Designing a nanobody against a nitrogen fixation-related protein

The target is a nitrogen fixation-related protein from Alphaproteobacteria, or possibly one domain of it: MTGASFRIAVASQNFRTITPHAGKTRRWLVFDCEEDSGAIVPADRLDLPRGMAIHDWGDRADPHPLFEMDAVIVASCGAGFLRRLGRHGVRVAVAATPDPEAEVANFLASGAMQTPFEVYLADTMARAAANHAH

The starting binder is this nanobody: QVQLAETGGGLVQPGGARTLSCAASESISGFIVMGWYRQAPGKPRELVAEIAIYGGPEYGDSLKGRFTISRDNAANTVNLQMNNLAPEDTALYYCNAVRARRRGAIEYWGQGTQVTVSS

Computed backbone of the complex, before any changes:
Amino acid sequence: MTGASFRIAVASQNFRTITPHAGKTRRWLVFDCEEDSGAIVPADRLDLPRGMAIHDWGDRADPHPLFEMDAVIVASCGAGFLRRLGRHGVRVAVAATPDPEAEVANFLASGAMQTPFEVYLADTMARAAANHAH
Amino acid sequence: QVQLAETGGGLVQPGGARTLSCAASESISGFIVMGWYRQAPGKPRELVAEIAIYGGPEYGDSLKGRFTISRDNAANTVNLQMNNLAPEDTALYYCNAVRARRRGAIEYWGQGTQVTVSS
């Protein structure tokens, strides 16, 4: 098997659906994904200690479990969240529905992991800046 | 192999100023972000300032506008001007640079330069 594998975390305070407030969220569903087969396998649940939500972690450079992901999927996020994940090479996608496995599948089918990271980042930060200007 | 070299550290009086400089062994235009972090004893390494290819400078939350980051393309450096230094600014200051890959990013770190604000 020569296909790429990805690790994707989904913000989920209840461990069932995608929930809002990604920067404050300490709970994440983790999926192992294989590009060729399309397999999406529940791999882990993160229940981060107090102080380790991305908002509370701030601009610390220390290792963080979310910085080890290829991507995270959230209900919504602000520019600060995008910047913090982006500088660690982690893509951020915004879910259209609350179904974690469906949204992981949609993300992989979108071709997002095939987009060069610098292209992803430029597009993402441009969109965030445009929304903030209003 | 990217090399980042910090200069400008040393001992400084409270209220004083310092400019730190980070020279890169490759063109700084090849990094999506460059910046400065610092680490005081017993504390986590924290962002001081960064400057991205697609944005203006961003600063760490606790710096109260005393620091300014700038990019000097002619000198191939990223500089940190620090003003009104206080004992809490005593730390090892690290240059950081991030290069994009097709998937994800690679981070590079300098060895650090010590800034010590004497009482």

The site of interest includes two helical stretches of the target, one bearing Arg83, Arg87 and His88, the other Phe117, Leu121, Ala122 and Met125. Nearby lie Gly89 and the acidic Asp59, Glu68 and Asp70.

All structures and binding effects here are computed, and none has been checked by experiment. Residues are numbered sequentially along each chain, without an antibody numbering scheme. Each mutant is compared with the current lead, initially the starting nanobody, which has no reliable modeled position on the target.

1. Q: What do E58L in CDR2 and R102I in CDR3 do, given that neither original residue has an assignable contact? A: The mutant ranks worse. Trading two charges for hydrophobic side chains leaves the binder's placement uncertain, so contacts cannot explain the drop.

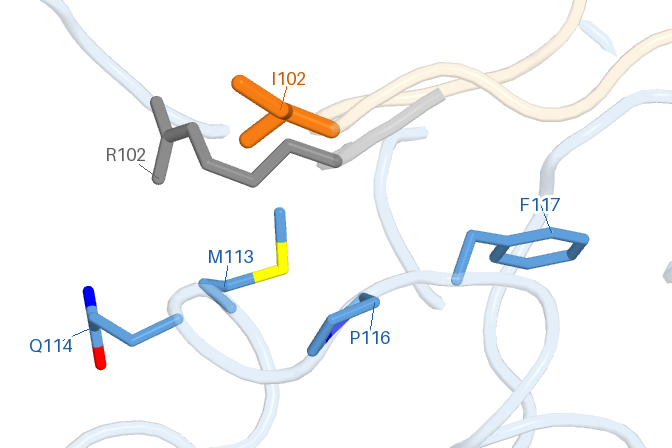
R102I is shown near target Met113, Gln114, Pro116 and Phe117, with the old side chain gray, the new one orange and target residues blue. The close-ups each come from a single predicted structure, whose polar contacts are dashed; some don't hold up in repeat predictions, and the text doesn't count them.

2. Q: How about Y54K and E58D, at two CDR2 positions with no established partners? A: The predicted effect is negative. A ring becomes a flexible cation and an acid gets shorter, but no dependable complex emerges to show which matters.

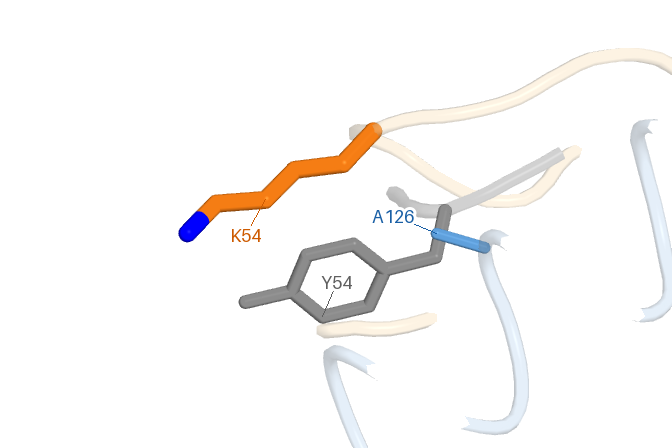
Y54K is shown in superposition beside target Ala126.

3. Q: What happens with R103H and G104L, CDR3 neighbors whose contacts are also unknown? A: They are predicted to impair binding. The loop gives up a charge and a flexible glycine, and its place on the target remains unresolved.

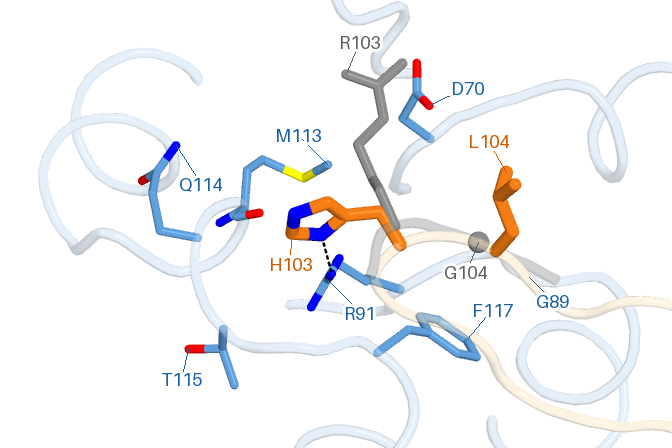
R103H and G104L appear with target residues including Asp70, Gly89, Arg91 and Phe117.

4. Q: With no partners yet defined for binder Tyr54 or Val98, how do Y54H and V98T fare? A: This pair ranks worse. Both replacements are more polar, though without a trustworthy pose the cause stays open.

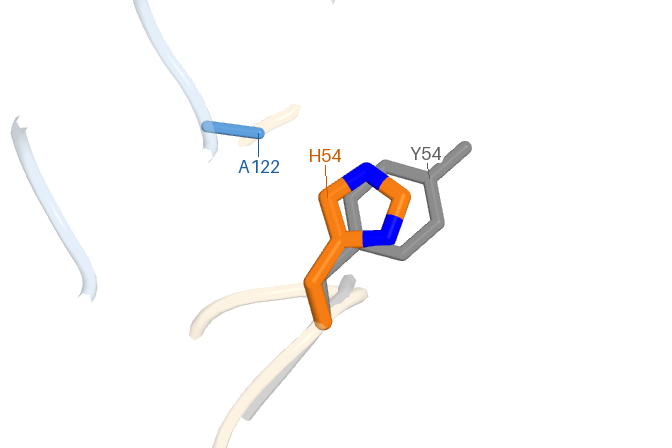
An overlay shows Y54H next to target Ala122.

5. Q: What does Y54F do alone, removing only the hydroxyl from that unplaced tyrosine? A: It is predicted to diminish binding. The hydroxyl may be useful, but the modeled complex is too uncertain to suggest a partner for it.

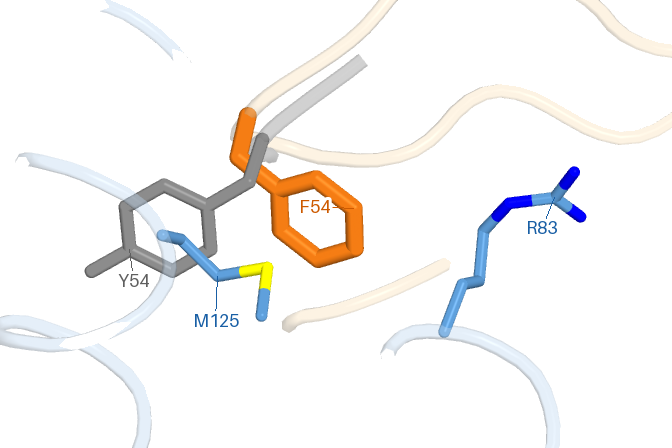
Y54F is overlaid near target Arg83 and Met125.

6. Q: What about Y54Q with R101P, again with no known contacts for either old residue? A: The mutant ranks worse and has no settled orientation, so the loss of the ring cannot be separated from the effect of proline in CDR3. The starting sequence remains the current lead.

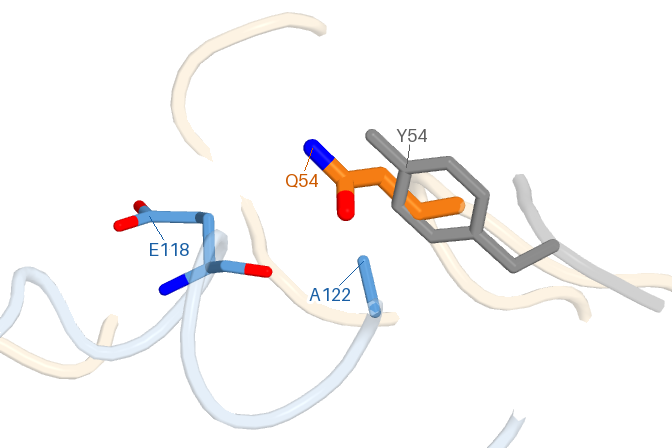
Y54Q is drawn with target Glu118 and Ala122.

7. Q: What follows from A52L in CDR2 and E107Q in CDR3, neither position having a defined contact? A: The pair is predicted to improve binding greatly, and both substitutions enter the current lead. A credible pose appears, with binder Leu52 against target Arg83, and binder Gln107 grazing target Ala61, Arg87 and His88. Added nonpolar surface and one less negative charge near the target's acidic loop may both help, but neither is tested alone.

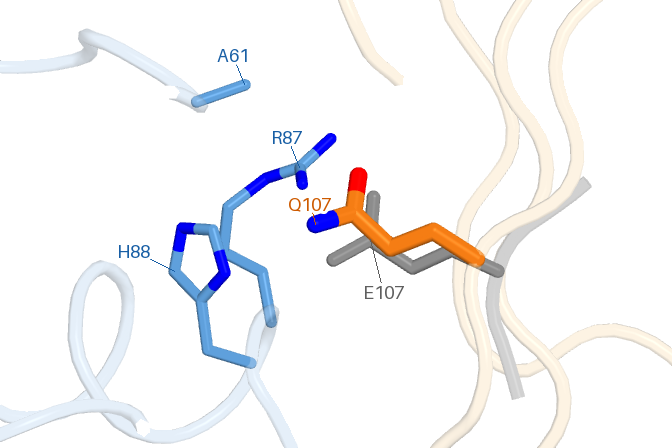
E107Q is shown among target Ala61, Arg87 and His88.

8. Q: In CDR3, Val98 lightly touches target Arg87, and binder Gly104 skims target Gly89. What do V98E and G104R do? A: The predicted effect is strongly negative. The binder can no longer be placed reliably. Perhaps these spots cannot accommodate larger, charged side chains, even though an acid near an arginine looks attractive on paper.

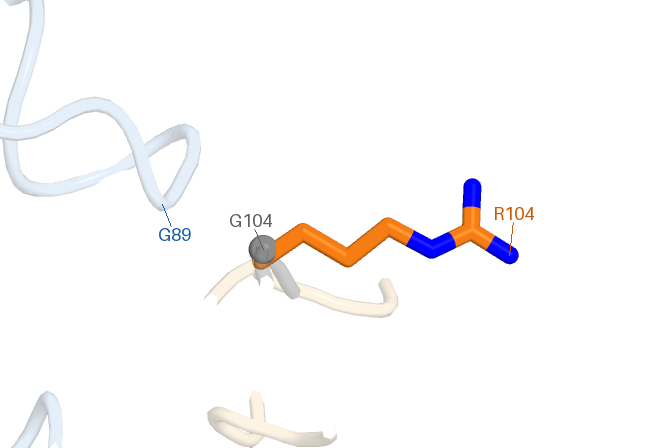
G104R is shown in superposition near target Gly89.

9. Q: Glu50 in CDR2 forms salt bridges with target Arg83 and Arg87, while Ala105 in CDR3 rests on target His88. How do E50Y and A105V fare? A: The mutant ranks far worse, and its pose becomes uncertain. Losing the acid that pairs with both arginines is a plausible cause, although the bulkier valine could contribute.

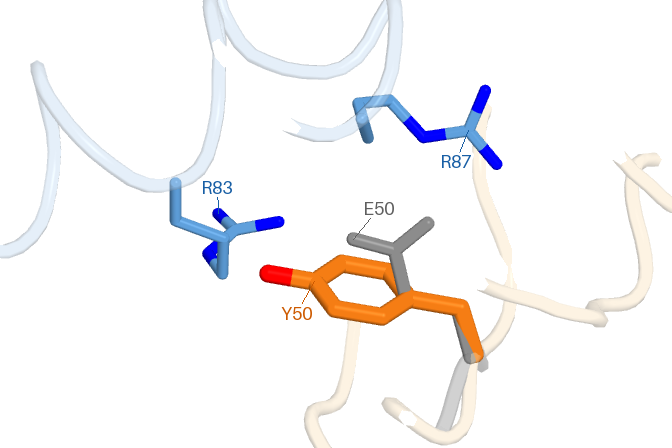
An overlay places E50Y beside target Arg83 and Arg87.

10. Q: Binder Tyr54 now lies against target Ala122, and binder Gly104 just reaches target Gly89. What comes of Y54D with G104S? A: They are predicted to diminish binding sharply. Asp54 finds no consistent partner, while Ser104 only brushes target Gly89 and Phe117. The interface also shifts: binder Val33 and Tyr37 lose contacts as binder Ile32, Pro44 and Arg45 gain others. Lost ring packing and an acid near target Glu118 may be responsible, but the serine cannot be ruled out.

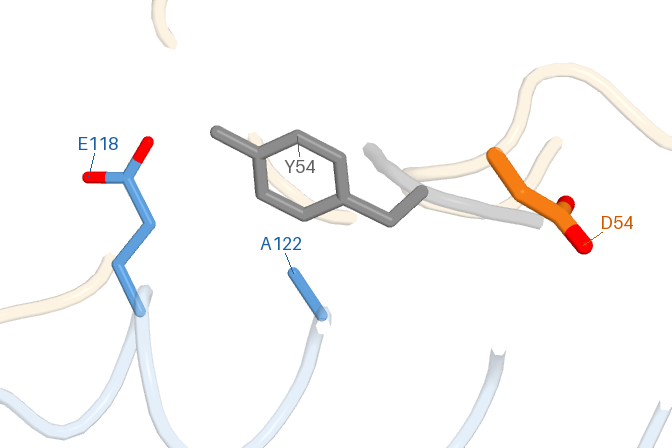
Y54D appears with target Glu118 and Ala122.

11. Q: Glu58 in CDR2 sits against target Arg83 without forming a salt bridge. What does E58Y do? A: It is predicted to boost binding substantially and joins the current lead. Tyr58 both packs against Arg83 and hydrogen-bonds to it, probably because a flat ring with a hydroxyl suits arginine's planar, polar head. Elsewhere, binder Leu52 gains contact with target Leu121. Binder Arg103 meets target Glu68, though it also approaches the like charge of target Arg7.

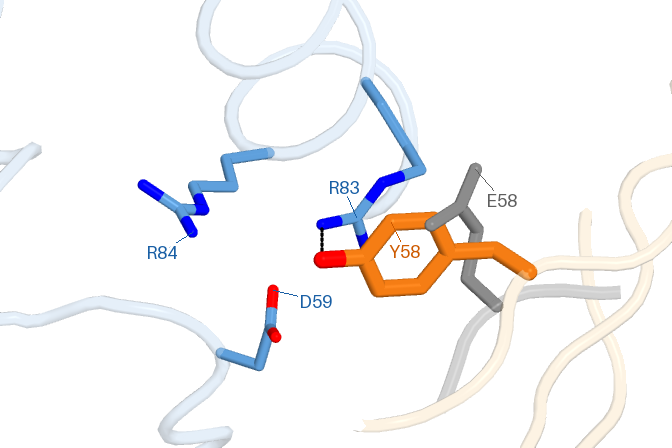
E58Y is drawn with target Asp59, Arg83 and Arg84.

12. Q: In CDR3, Ala100 contacts target Phe117, while binder Ala105 leans on target His88 and shares a backbone hydrogen bond with it. What about A100K and A105G? A: This mutant ranks better and becomes the current lead. Lys100 keeps the Phe117 contact, lies along target Gly89 and hydrogen-bonds to its backbone. Gly105 gives up the packing but retains the backbone bond. Binder Arg101 gains a salt bridge with target Glu68, and binder Arg103 reaches target Ser5 and Met69. Lysine's reach and glycine's flexibility may help the loop settle, though their shares are unknown.

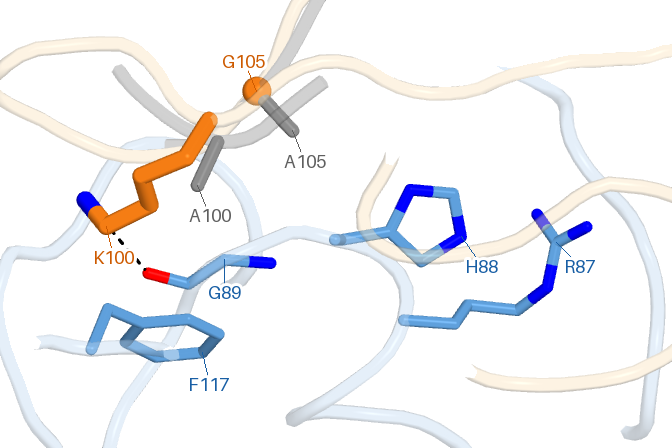
A100K and A105G are shown with target Arg87, His88, Gly89 and Phe117.

13. Q: Binder Leu52 now rests on target Met125, and its CDR2 neighbor Ile53 has no lasting contact. What happens with L52Y and I53Y? A: Predicted binding is about the same, so neither is kept. Tyr52 touches target Arg83, Arg87 and Met125 and hydrogen-bonds to the Arg83 backbone, while Tyr53 stays unengaged. The contacts do not explain why these additions bring no gain.

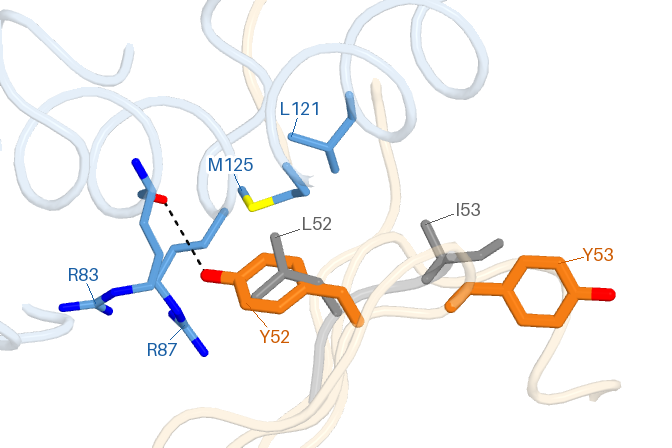
L52Y and I53Y appear with target Arg83, Arg87, Leu121 and Met125.

14. Q: Ile32 in CDR1 nestles against target Arg87 and Phe117. How does I32W fare? A: It ranks far worse. Trp32 keeps both contacts, adds target Gly89 and Leu121, and hydrogen-bonds to the Arg87 backbone. However, binder Val98 loses its packing against Arg87, as does binder Lys100 against Gly89. The large ring probably wins its contacts by crowding out CDR3.

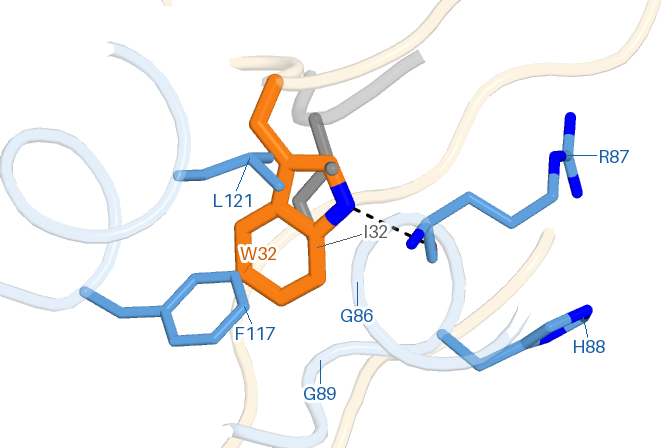
I32W is shown amid target residues including Arg87, Gly89, Phe117 and Leu121.

15. Q: Binder Glu50 still pairs with target Arg83 and Arg87, whereas binder Arg102 only grazes target Ala4, Ser5 and Asp70. What do E50F and R102S do? A: They are predicted to impair binding severely, and no dependable pose remains. Phenylalanine cannot form salt bridges, which makes it the likelier culprit, though this pair does not isolate it.

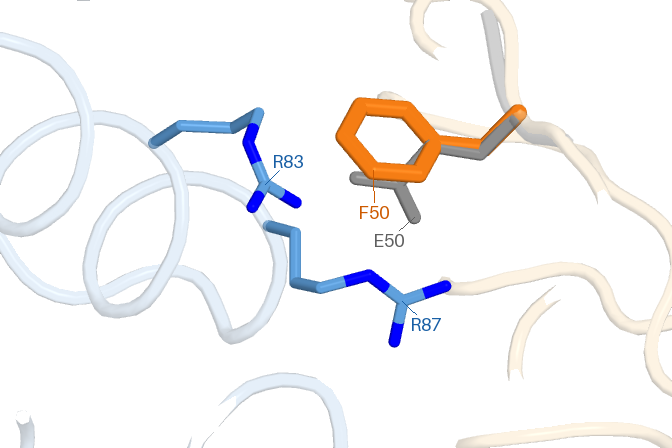
E50F is overlaid near target Arg83 and Arg87.

16. Q: Asn96 in CDR3 hydrogen-bonds to target Arg87. What does lengthening it with N96Q do? A: The ranking is essentially unchanged, and the current lead keeps asparagine. Gln96 also bonds to Arg87, while binder Val98 loses its contact there. Either amide seems able to serve.

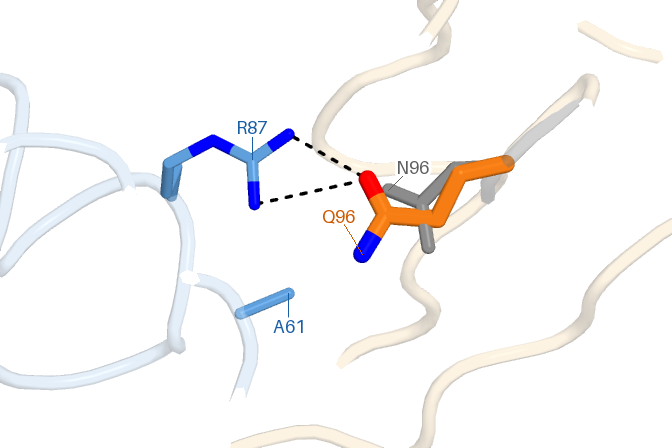
N96Q is drawn beside target Ala61 and Arg87.

17. Q: What does E50Y do alone, replacing the binder acid that bridges target Arg83 and Arg87? A: The predicted effect is large and negative, and the binder loses its defined placement. This substitution is therefore damaging without A105V. Together with mutants 9 and 15, it suggests that a bulky neutral ring cannot stand in for this carboxylate.

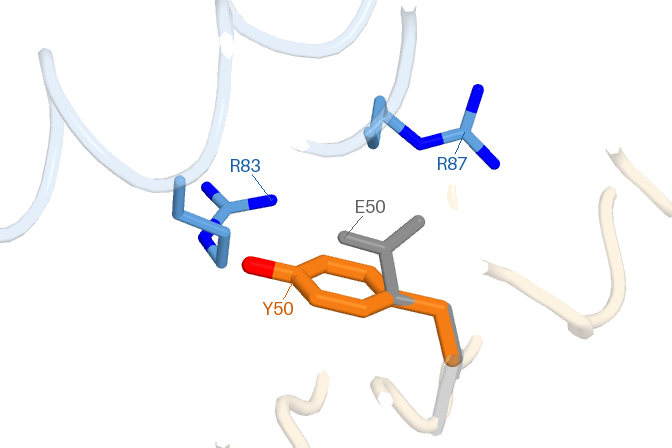
E50Y is shown in superposition with target Arg83 and Arg87.

The best design is mutant 12, which carries A52L, E58Y, A100K, A105G and E107Q. It ranks far better than the start and has a confidently predicted interface.

Its sequence is: QVQLAETGGGLVQPGGARTLSCAASESISGFIVMGWYRQAPGKPRELVAEILIYGGPYYGDSLKGRFTISRDNAANTVNLQMNNLAPEDTALYYCNAVRKRRRGGIQYWGQGTQVTVSS

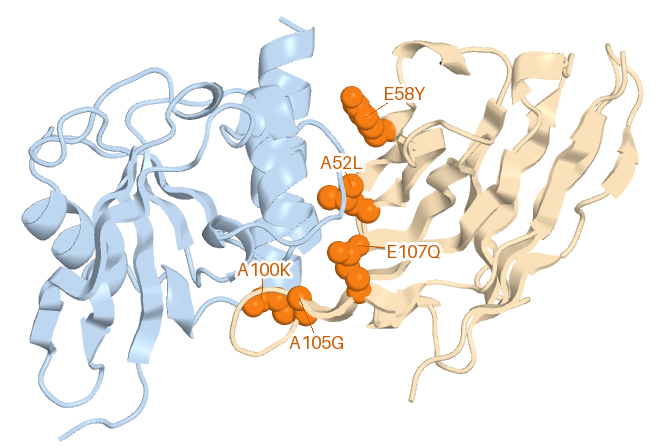
The whole final complex is shown with the target pale blue, the binder pale orange and side chains that differ from the start as orange spheres.

The predictions favor a binder built around target Arg83 and Arg87. Binder position 50 calls for glutamate to pair with both, while position 58 does much better with tyrosine, so the same arginine prefers different partners at different spots. Around Arg87, the modeled binder supplies an amide at 96 and modest hydrophobic side chains at 32, 33 and 98. Its Leu52 and Tyr54 cover the target helix bearing Glu118, Ala122 and Met125.

In CDR3, the favored combination has Lys100, Gly105 and Gln107 bonding to the target backbone at Gly89, His88 and Ala61, respectively. Binder Arg101 and Arg103 pair with target Glu68 and Asp70, and framework Tyr37, Leu47 and Trp109 support the target loop containing Asp59 and Ala61.

The predictions argue against aromatic rings at binder position 50 and tryptophan at 32. They also suggest keeping Tyr54 and Gly104, although that evidence comes mostly from paired substitutions, often without a reliable pose. Extra bulk appears worthwhile only where it leaves the neighboring contacts intact.